Mutational analysis of a minibinder against a Bacteroidota nicotinate-nucleotide adenylyltransferase

Target sequence: MIHQNPSKIFRVVVYGPESTGKTTLCQDLAAHYKTQWVPEFARLYLQKKWDKKREVCSIEDLPLIAKGQMELENQLITKANKILFCDTNILVTQIWSETHFDGYCDPIIKQTVDQVHYDFYLLTGIDVPWEQDDLRDRPNDRKNMFKYFHKNLISKDLKFKYIKGSREKRIKTAQTAIDSIFLLDAESERL

Starting minibinder sequence: QEDDDFESDEEFIREILEQANELLDNGQAPPEPPKDTPVYLFMYAFFYGPEGLKELREFLERLQ

The two are predicted to dock like this:
């Protein structure tokens, strides 16, 4: 099954559509806070599946991706210094399932989303440059995916900050938001 | 025995976890796939939604 280990470490998720600079932001933030970050498991999973089987993602892959992402998070949180930056999480996997498989999402993923805890989300914008090619000439779908990501944060009452602009602006906006929350969390611990 | 796909899947996940840890030990992130490869196009299918994923699958099947 898929279980998030309990921890006092503050969990920040970098969250949004593909090609929005999530990995770069995670790496930059982890370096700034001198802590760990969790890479996107799906990227390695899909590459390995293609290399071995010449197959793309199917609906049965999503629970395995979710499991691997959580196992990696559980490993890295034990090494984290006060805060852990996650390049995606189980909610992203649920969104991917629902948008690409006719609204279907495996019950283990849905159950896990209802059970996990993340303290803050960084919603990455779609202002990242887009290269035109035969298979990606659908800008309305990109906009629709962003709206779906945003709607899920609102409907689940999750705390987030919208991140856009240059690499430096994104880092500064994220640092400002995180520092404010981290200070409030530190004062709560003083009880 | 077919119900044991989870054990085969568990080994698949474990290998990927090892790859991820090795990348992190070297200060690296999972690499971007080269442009115009099937994996590159698949990973960016989020921009195309479910119809884009179907088209990508059909495209990749023709490359065999």
């Amino acid at each position: 099954m898929i279980h998030q280990n309990p921890s006092k470490i503050f969990r920040v998720v970098v969250y949004g559509p593909e090609s929005t600079g999530k990995t770069t932001l995670c790496q930059d933030l982890a370096a700034h806070y001198k802590t760990q970050w969790v890479p996107e498991f799906a990227r390695l999973y899909l590459q390995k599946k293609w290399d071995k089987k010449r197959e793309v993602c199917s609906i049965e892959d999503l629970p395995l991706i979710a499991k691997g992402q959580m196992e990696l998070e559980n490993q890295l949180i034990t090494k984290a210094n006060k805060i852990l930056f996650c390049d995606t999480n189980i909610l992203v996997t649920q969104i991917w399932s629902e948008t690409h498989f006719d609204g279907y999402c495996d019950p283990i993923i849905k159950q896990t989303v209802d059970q996990v805890h993340y303290d803050f989300y960084l919603l990455t914008g779609i202002d990242v440059p887009w290269e035109q090619d035969d298979l990606r000439d659908r800008p309305n779908d990109r906009k629709n995916m962003f709206k779906y990501f945003h709607k899920n944060l609102i409907s689940k009452d999750l705390k987030f900050k919208y991140i856009k602009g240059s690499r430096e602006k994104r880092i500064k906006t994220a640092q400002t938001a995180i520092d404010s929350i981290f200070l409030l969390d530190a004062e709560s611990e003083r009880l | 025995q077919e119900d044991d796909d989870f054990e085969s899947d568990e080994e698949f996940i474990r290998e990927i976890l090892e790859q991820a840890n090795e990348l992190l030990d070297n200060g690296q992130a999972p690499p971007e796939p080269p442009k115009d490869t099937p994996v590159y196009l698949f990973m960016y299918a989020f921009f195309y939604g479910p119809e884009g994923l179907k088209e990508l699958r059909e495209f990749l099947e023709r490359l065999q």

The site on the target, a nicotinate-nucleotide adenylyltransferase, comprised two adjoining regions. The first helix of the 64-residue binder lay along a helical surface containing target Phe41, Leu44, Tyr45 and Leu72. Its second and third helices occupied a region bounded by target Trp50, Trp96, His100 and the loop around Leu135. Every structure and binding outcome described here was predicted by computation, and none was measured. Each variant was compared with the current lead, initially the starting design, and all mutations were in the binder.

The first variant combined p.Gln19Lys, p.Pro30Gln and p.Tyr48Lys, which lowered predicted affinity. Binder Tyr48 had rested against target Leu135 and Arg138 and hydrogen-bonded to the Leu135 backbone. Lysine lost that bond and placed a positive charge beside the arginine, a plausible source of repulsion. Binder Lys19 scarcely reached target Leu44, while binder Gln30 gained a bond to the Leu44 backbone but left target Pro39.

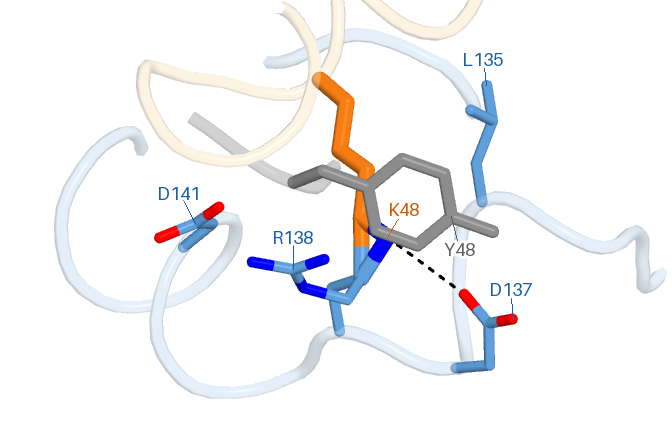
The p.Tyr48Lys site near target Leu135 and Arg138, with the old binder laid onto the new pose, the old side chain gray, the new one orange and target residues blue. Throughout, dashed lines are the polar contacts of just the one model drawn; the description keeps to bonds found in a majority of the models.

Predicted binding after p.Ile16Val, p.Leu17Phe and p.Ala29Lys was worse than that of the current lead. Valine kept the partners of binder Ile16, but the ring at position 17 lost target Phe41, suggesting that leucine fitted this surface better. In the binder loop, Lys29 lay against target Thr23 and Gln27, giving up the nonpolar contact that alanine had made with target Trp37.

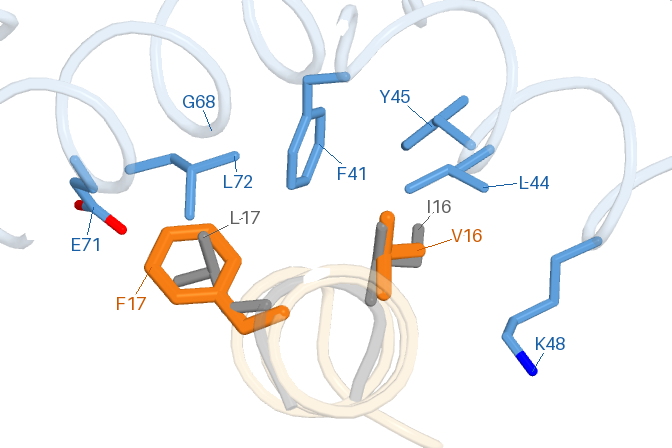
The p.Ile16Val and p.Leu17Phe sites with target Phe41, Leu44, Tyr45 and Leu72.

Incorporating p.Pro33Tyr, p.Pro38Asp and p.Phe46Tyr was predicted to reduce affinity greatly. The variant could not be placed reliably, so its contacts were unknown. Binder Pro38 had lain against target Trp50, and binder Phe46 against target Trp96, His100 and Met145. Adding a charge and a hydroxyl to these largely nonpolar contacts may have been costly, as may removing the backbone restraint of binder Pro33.

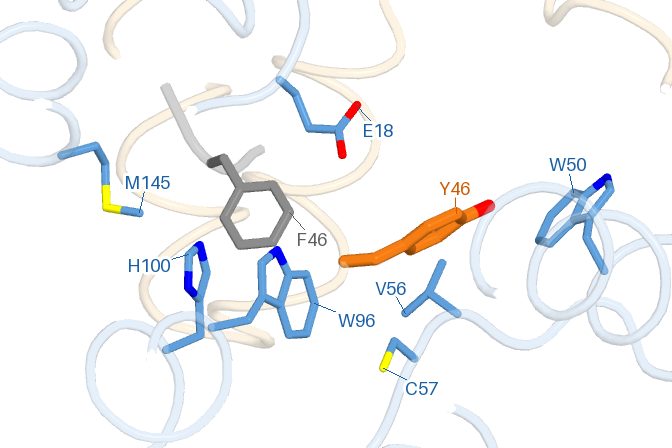
The p.Phe46Tyr site laid onto the earlier pose, with target Trp96, His100 and Met145.

Under p.Leu24Phe, p.Val39Tyr and p.Tyr40Asp, modelled affinity fell sharply, again without a dependable pose. Binder Leu24 had fitted against target Trp37, Pro39 and Leu76, and binder Val39 against target Gln47 and Trp50, where aromatic rings may have been too large. Binder Tyr40 had only grazed target Asp133, but an aspartate there could have repelled it.

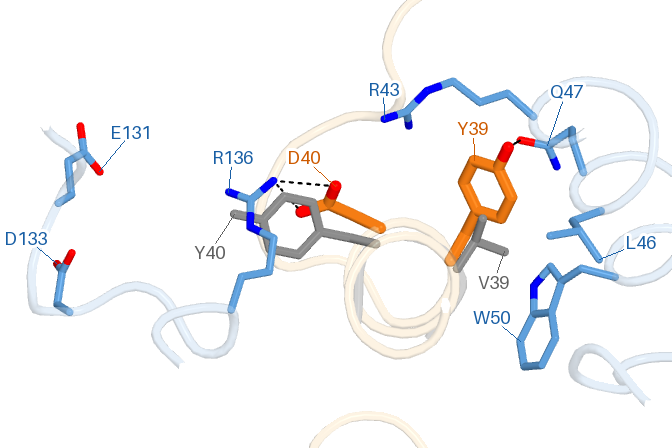
The p.Val39Tyr and p.Tyr40Asp sites with target Gln47, Trp50 and Asp133.

The effect of p.Glu10Lys, p.Glu32Pro and p.Lys35Phe was a large drop in predicted affinity. Each removed a salt bridge, since binder Glu10, Glu32 and Lys35 had paired with target Lys67, Arg43 and Glu131, respectively. No trustworthy complex emerged, so the loss of these pairs could not be separated from other effects, such as proline reshaping the binder loop.

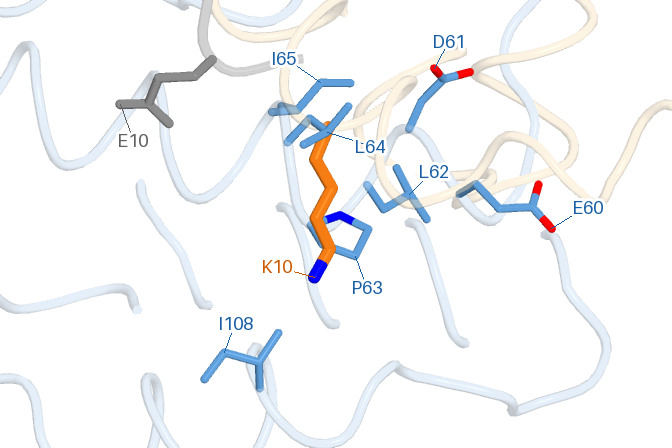
The p.Glu10Lys site laid onto the earlier pose, with target Glu60, Asp61 and Leu64.

After p.Tyr44Lys, p.Phe47Gln and p.Phe59Leu, computed binding was better than that of the current lead, and all three were carried forward. Binder Tyr44 had contacted target Glu18 and Ser19, whereas lysine formed a salt bridge with target Asp133. Binder Gln47 stayed against target Glu18 and Arg142, although a backbone hydrogen bond to the latter was lost. Binder Leu59 reached target Asp134, where phenylalanine had lacked a steady partner, and binder Asp36 also engaged both target aspartates. Closer association with this acidic loop may explain the gain, though no mutation was tested alone.

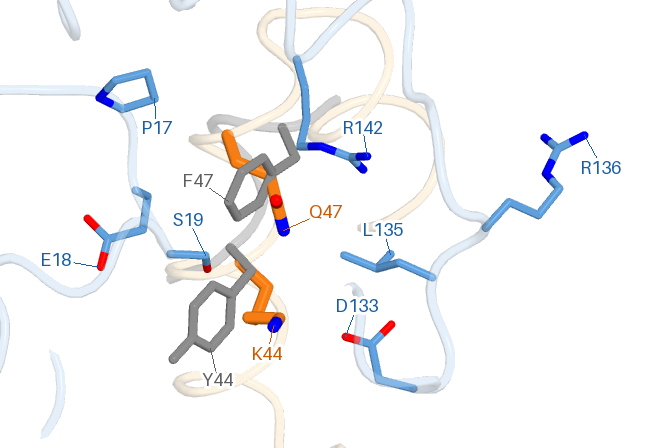
The p.Phe47Gln and p.Tyr44Lys sites with target Glu18, Ser19, Asp133 and Arg142.

Introducing p.Glu32Phe, p.Pro50Lys and p.Leu56Ala was predicted to boost affinity, and this variant became the current lead. Binder Glu32 had by then only brushed target Arg43, whereas phenylalanine packed against it, as aromatic rings often do with arginine. Binder Lys50 formed a backbone-to-backbone hydrogen bond with target Thr99, perhaps because replacing proline made an amide hydrogen available. Position 56 remained marginal to the interface. Hydrogen bonds also appeared from binder Pro30 and Tyr40 to target Arg43 and Asp133, respectively.

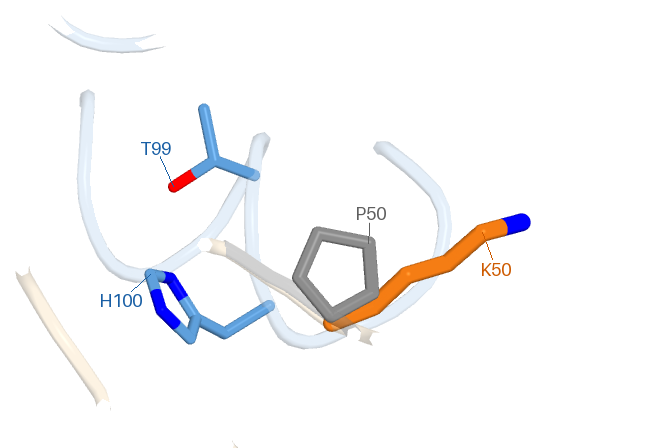
The p.Pro50Lys site with target Thr99 and His100.

With p.Phe12Gln, p.Leu17Trp and p.Ala29Tyr, expected affinity went down steeply, and the binding mode could not be resolved. Glutamine removed the ring that had lain against target Tyr45, Lys48 and Lys49. The other mutations put bulky rings where smaller side chains had met target Phe41, Leu72 and Trp37, so lost packing and crowding may both have contributed.

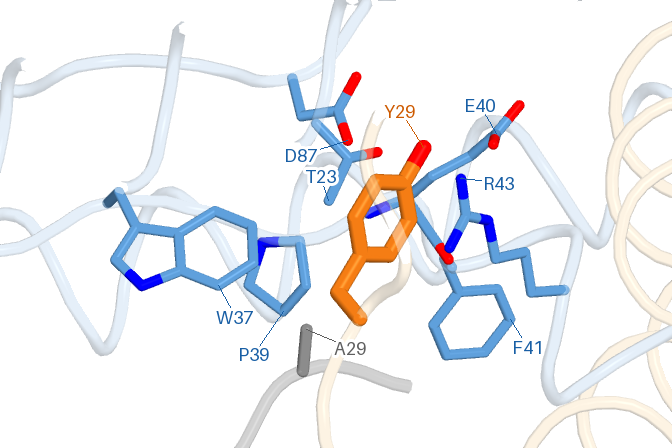
The p.Ala29Tyr site laid onto the earlier pose, with target Thr23, Trp37 and Pro39.

Together, p.Leu17Lys, p.Pro31Glu and p.Tyr48Gln lowered predicted affinity. Binder Lys17 gained a salt bridge with target Glu71 but, like phenylalanine before it, lost target Phe41. In the current lead, binder Tyr48 hydrogen-bonded to target Trp130 and Asp137; glutamine bonded instead to target Arg142 and the backbone of Arg136 and Arg138. Binder position 31 stayed peripheral. The new polar contacts apparently did not compensate for the leucine and tyrosine.

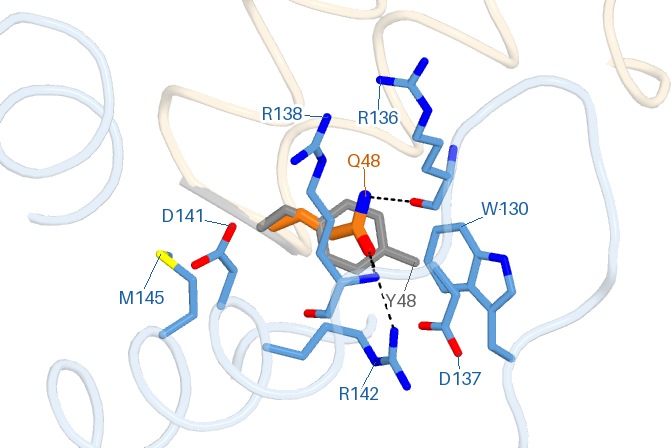
The p.Tyr48Gln site with target Trp130, Arg136, Asp137, Arg138 and Arg142.

Modelled binding after p.Leu24Lys, p.Val39Ala and p.Gly49Ala was far worse than that of the current lead. Binder Lys24 bonded to the backbone of target Trp37 but brought a charge into a nonpolar patch, and binder Ala39 no longer reached target Trp50. The backbone bond from binder Gly49 to target His100 also disappeared, possibly because alanine disfavoured the turn that glycine allowed. Binder Asp36 lost contacts with the acidic target loop as well.

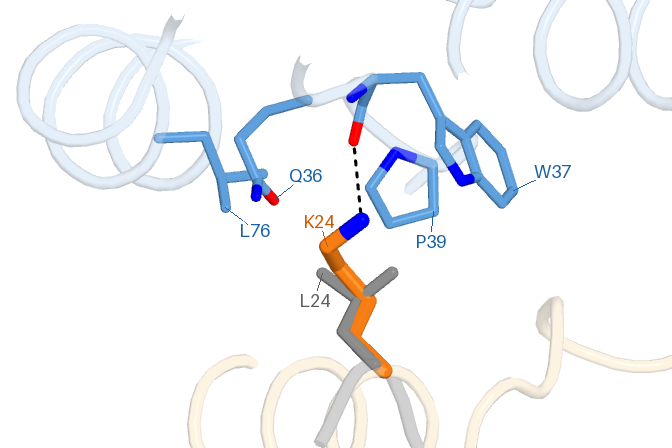
The p.Leu24Lys site with target Trp37, Pro39 and Leu76.

Incorporating p.Phe12Tyr, p.Phe46Tyr and p.Gln47Phe reduced computed affinity substantially. The contacts did not readily explain this: binder Tyr12 bonded to the backbone of target Lys49, binder Tyr46 bonded to target Trp96, and binder Phe47 spread over target Pro17 to Thr20. Bonds from binder Lys44 to target Ser19 and from binder Ala45 to target His100 were lost, however. Both variants containing Tyr46 had now fared very poorly, which cast suspicion on its hydroxyl without isolating it.

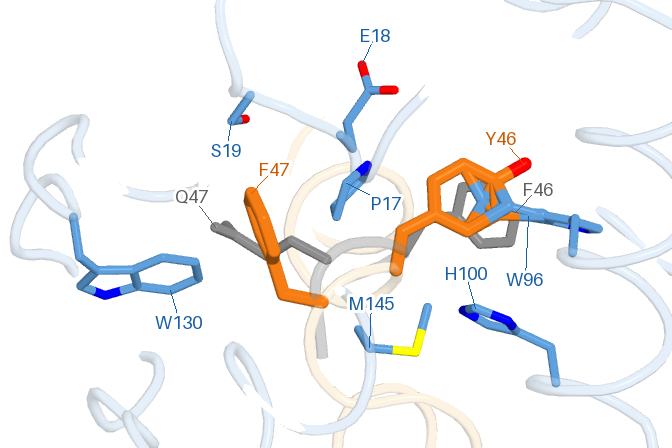
The p.Gln47Phe and p.Phe46Tyr sites with target Glu18, Ser19, Trp96 and His100.

Under p.Leu17Ile, p.Pro31Phe and p.Arg57Ile, predicted affinity declined. Binder Ile17 retained the partners of leucine, and position 57 had little contact to lose. Binder Phe31, unlike the peripheral proline, engaged target Arg43 and Leu44, while binder Gln19 and Leu23 lost Leu44 and binder Pro30 left target Pro39. A rearranged loop may thus have displaced existing packing.

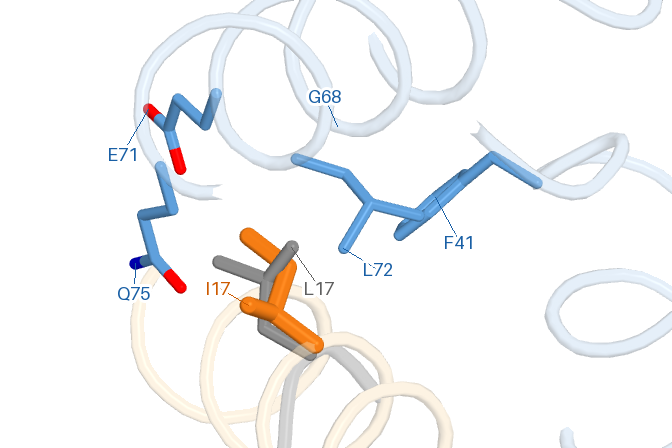
The p.Leu17Ile site with target Phe41, Glu71 and Leu72.

The combination of p.Leu23Arg, p.Leu41Ala and p.Phe46Trp weakened modelled affinity. The binder leucines had covered target Leu44 and Leu135, respectively, which their replacements hardly touched. Tryptophan kept target Trp96 and His100 and extended to Glu18 and Cys57, but binder Asp36 lost contacts with the acidic target loop. The larger ring seemingly failed to offset these losses, or contributed to them.

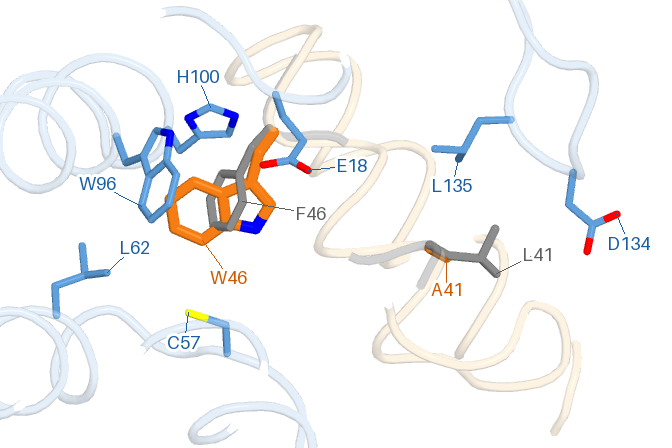
The p.Phe46Trp and p.Leu41Ala sites with target Cys57, Trp96, His100 and Leu135.

Predicted binding after p.Phe12Ile, p.Val39Leu and p.Leu41Asp was on par with that of the current lead, which was retained. Binder Ile12 kept target Tyr45 and exchanged Lys48 and Lys49 for Leu64, and binder Leu39 still reached target Trp50. Aliphatic residues therefore seemed acceptable at both positions. Binder Asp41 gave up target Leu135 and sat near the like charge of target Asp134, so any penalty was presumably small or offset.

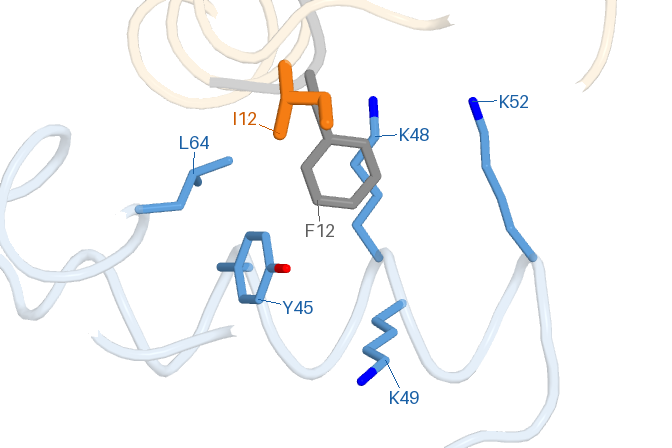
The p.Phe12Ile site with target Tyr45, Lys48, Lys49 and Leu64.

Introducing p.Asp5Trp, p.Gln19Leu and p.Phe42Met did not appreciably alter expected affinity, and none was kept. Binder Leu19 preserved the contact with target Leu44, as binder Met42 did with target Val56 and Cys57. Where binder Asp5 had barely met the target, tryptophan covered a patch including target Pro63, Leu64 and Ile108. The contacts did not reveal why this added surface brought no net benefit.

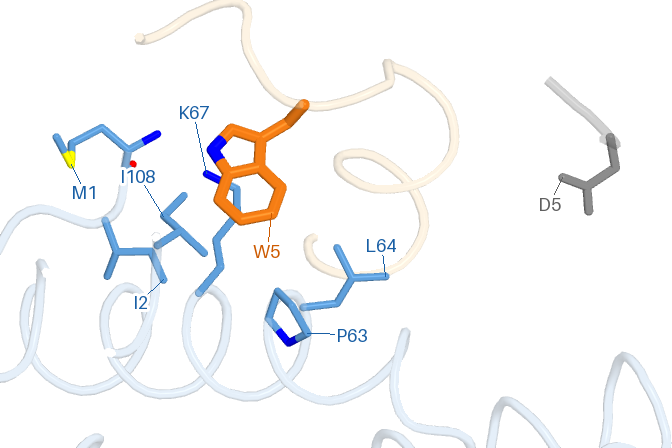
The p.Asp5Trp site with target Ile2, Pro63, Leu64 and Ile108, the old binder laid onto the new pose.

With p.Ile13Tyr, p.Pro31Ser and p.Glu55Gln, computed affinity went down. Binder Tyr13 bonded to the backbone of target Gly68 but lost the packing of isoleucine against target Leu64. Binder Gln55 kept target Leu135 and Arg136 yet, being neutral, could not retain the salt bridge with target Arg138. Either loss could have mattered, as could greater loop flexibility at binder Ser31, which made little contact.

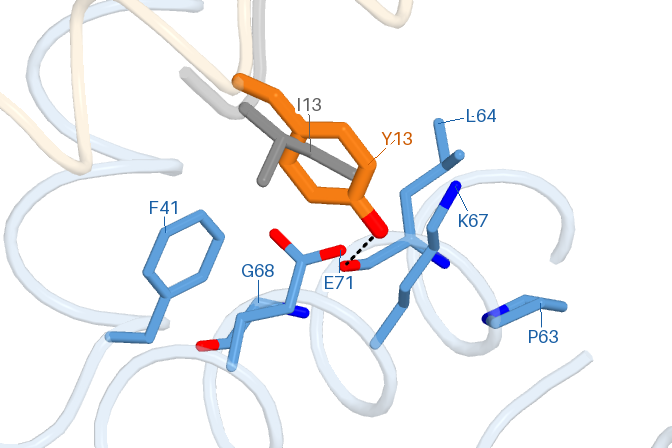
The p.Ile13Tyr site with target Phe41, Leu64, Lys67 and Gly68.

The mutations p.Glu7Gln, p.Lys35Leu and p.Leu60Ser left predicted affinity essentially unchanged and were not adopted. Binder Gln7 replaced a salt bridge to target Lys52 with a hydrogen bond, and binder Leu35 stayed against target Asp133 but lost the bond to the Gln132 backbone. Binder Ser60 relinquished target Trp50 and Val56, perhaps compensated by binder Gln64 settling against that tryptophan.

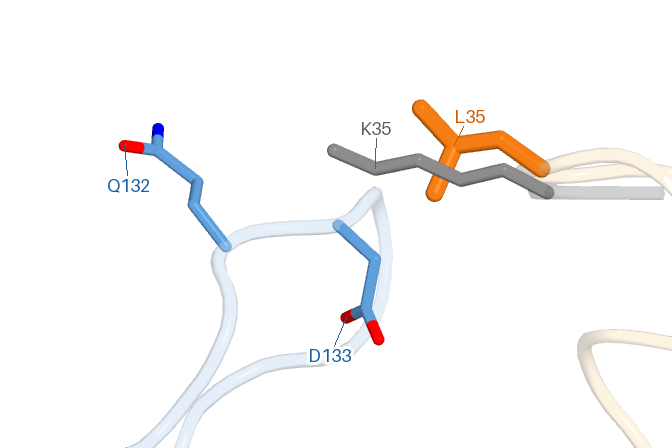
The p.Lys35Leu site with target Gln132 and Asp133.

The best design overall was the seventh variant, carrying p.Glu32Phe, p.Tyr44Lys, p.Phe47Gln, p.Pro50Lys, p.Leu56Ala and p.Phe59Leu. It was predicted to bind far better than the starting design, with a confidently modelled interface.

Final minibinder sequence: QEDDDFESDEEFIREILEQANELLDNGQAPPFPPKDTPVYLFMKAFQYGKEGLKEARELLERLQ

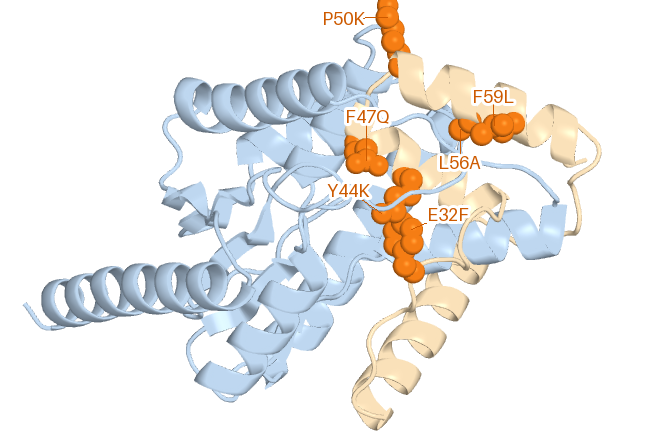
The whole final complex, with the target pale blue, the binder pale orange and side chains differing from the start as orange spheres.

Because mutations were always made in groups, preferences at single positions remained inferences. Along the first helix, the predictions favoured nonpolar binder residues: phenylalanine or isoleucine at 12, and aliphatic side chains at 13, 16, 17, 23 and 24, covering target Tyr45, Phe41, Leu44, Leu72 and Trp37. In the binder loop they favoured a small Ala29, prolines at 30 and 31, and Phe32 against target Arg43. The second helix was best served by valine or leucine at 39 against target Trp50, phenylalanine at 46 against target Trp96 and His100, and tyrosine at 48 beside target Trp130 and Arg138.

Around that packing, the predictions favoured polar Lys44 and Gln47 in the binder near target Ser19 and Glu18, a backbone at binder Gly49 and Lys50 able to bond to target His100 and Thr99, an acid at 55 facing target Arg138, and leucine at 59 beside target Asp134. Binder positions 5, 7, 42 and 60 appeared more permissive. The predictions argued against bulky rings at binder positions 13, 17, 24, 29 and 39, positive charges at 17, 23, 24 and 48, and a hydroxyl at 46. More generally, they did not reward new hydrogen bonds or salt bridges gained at the expense of nonpolar packing along the first helix.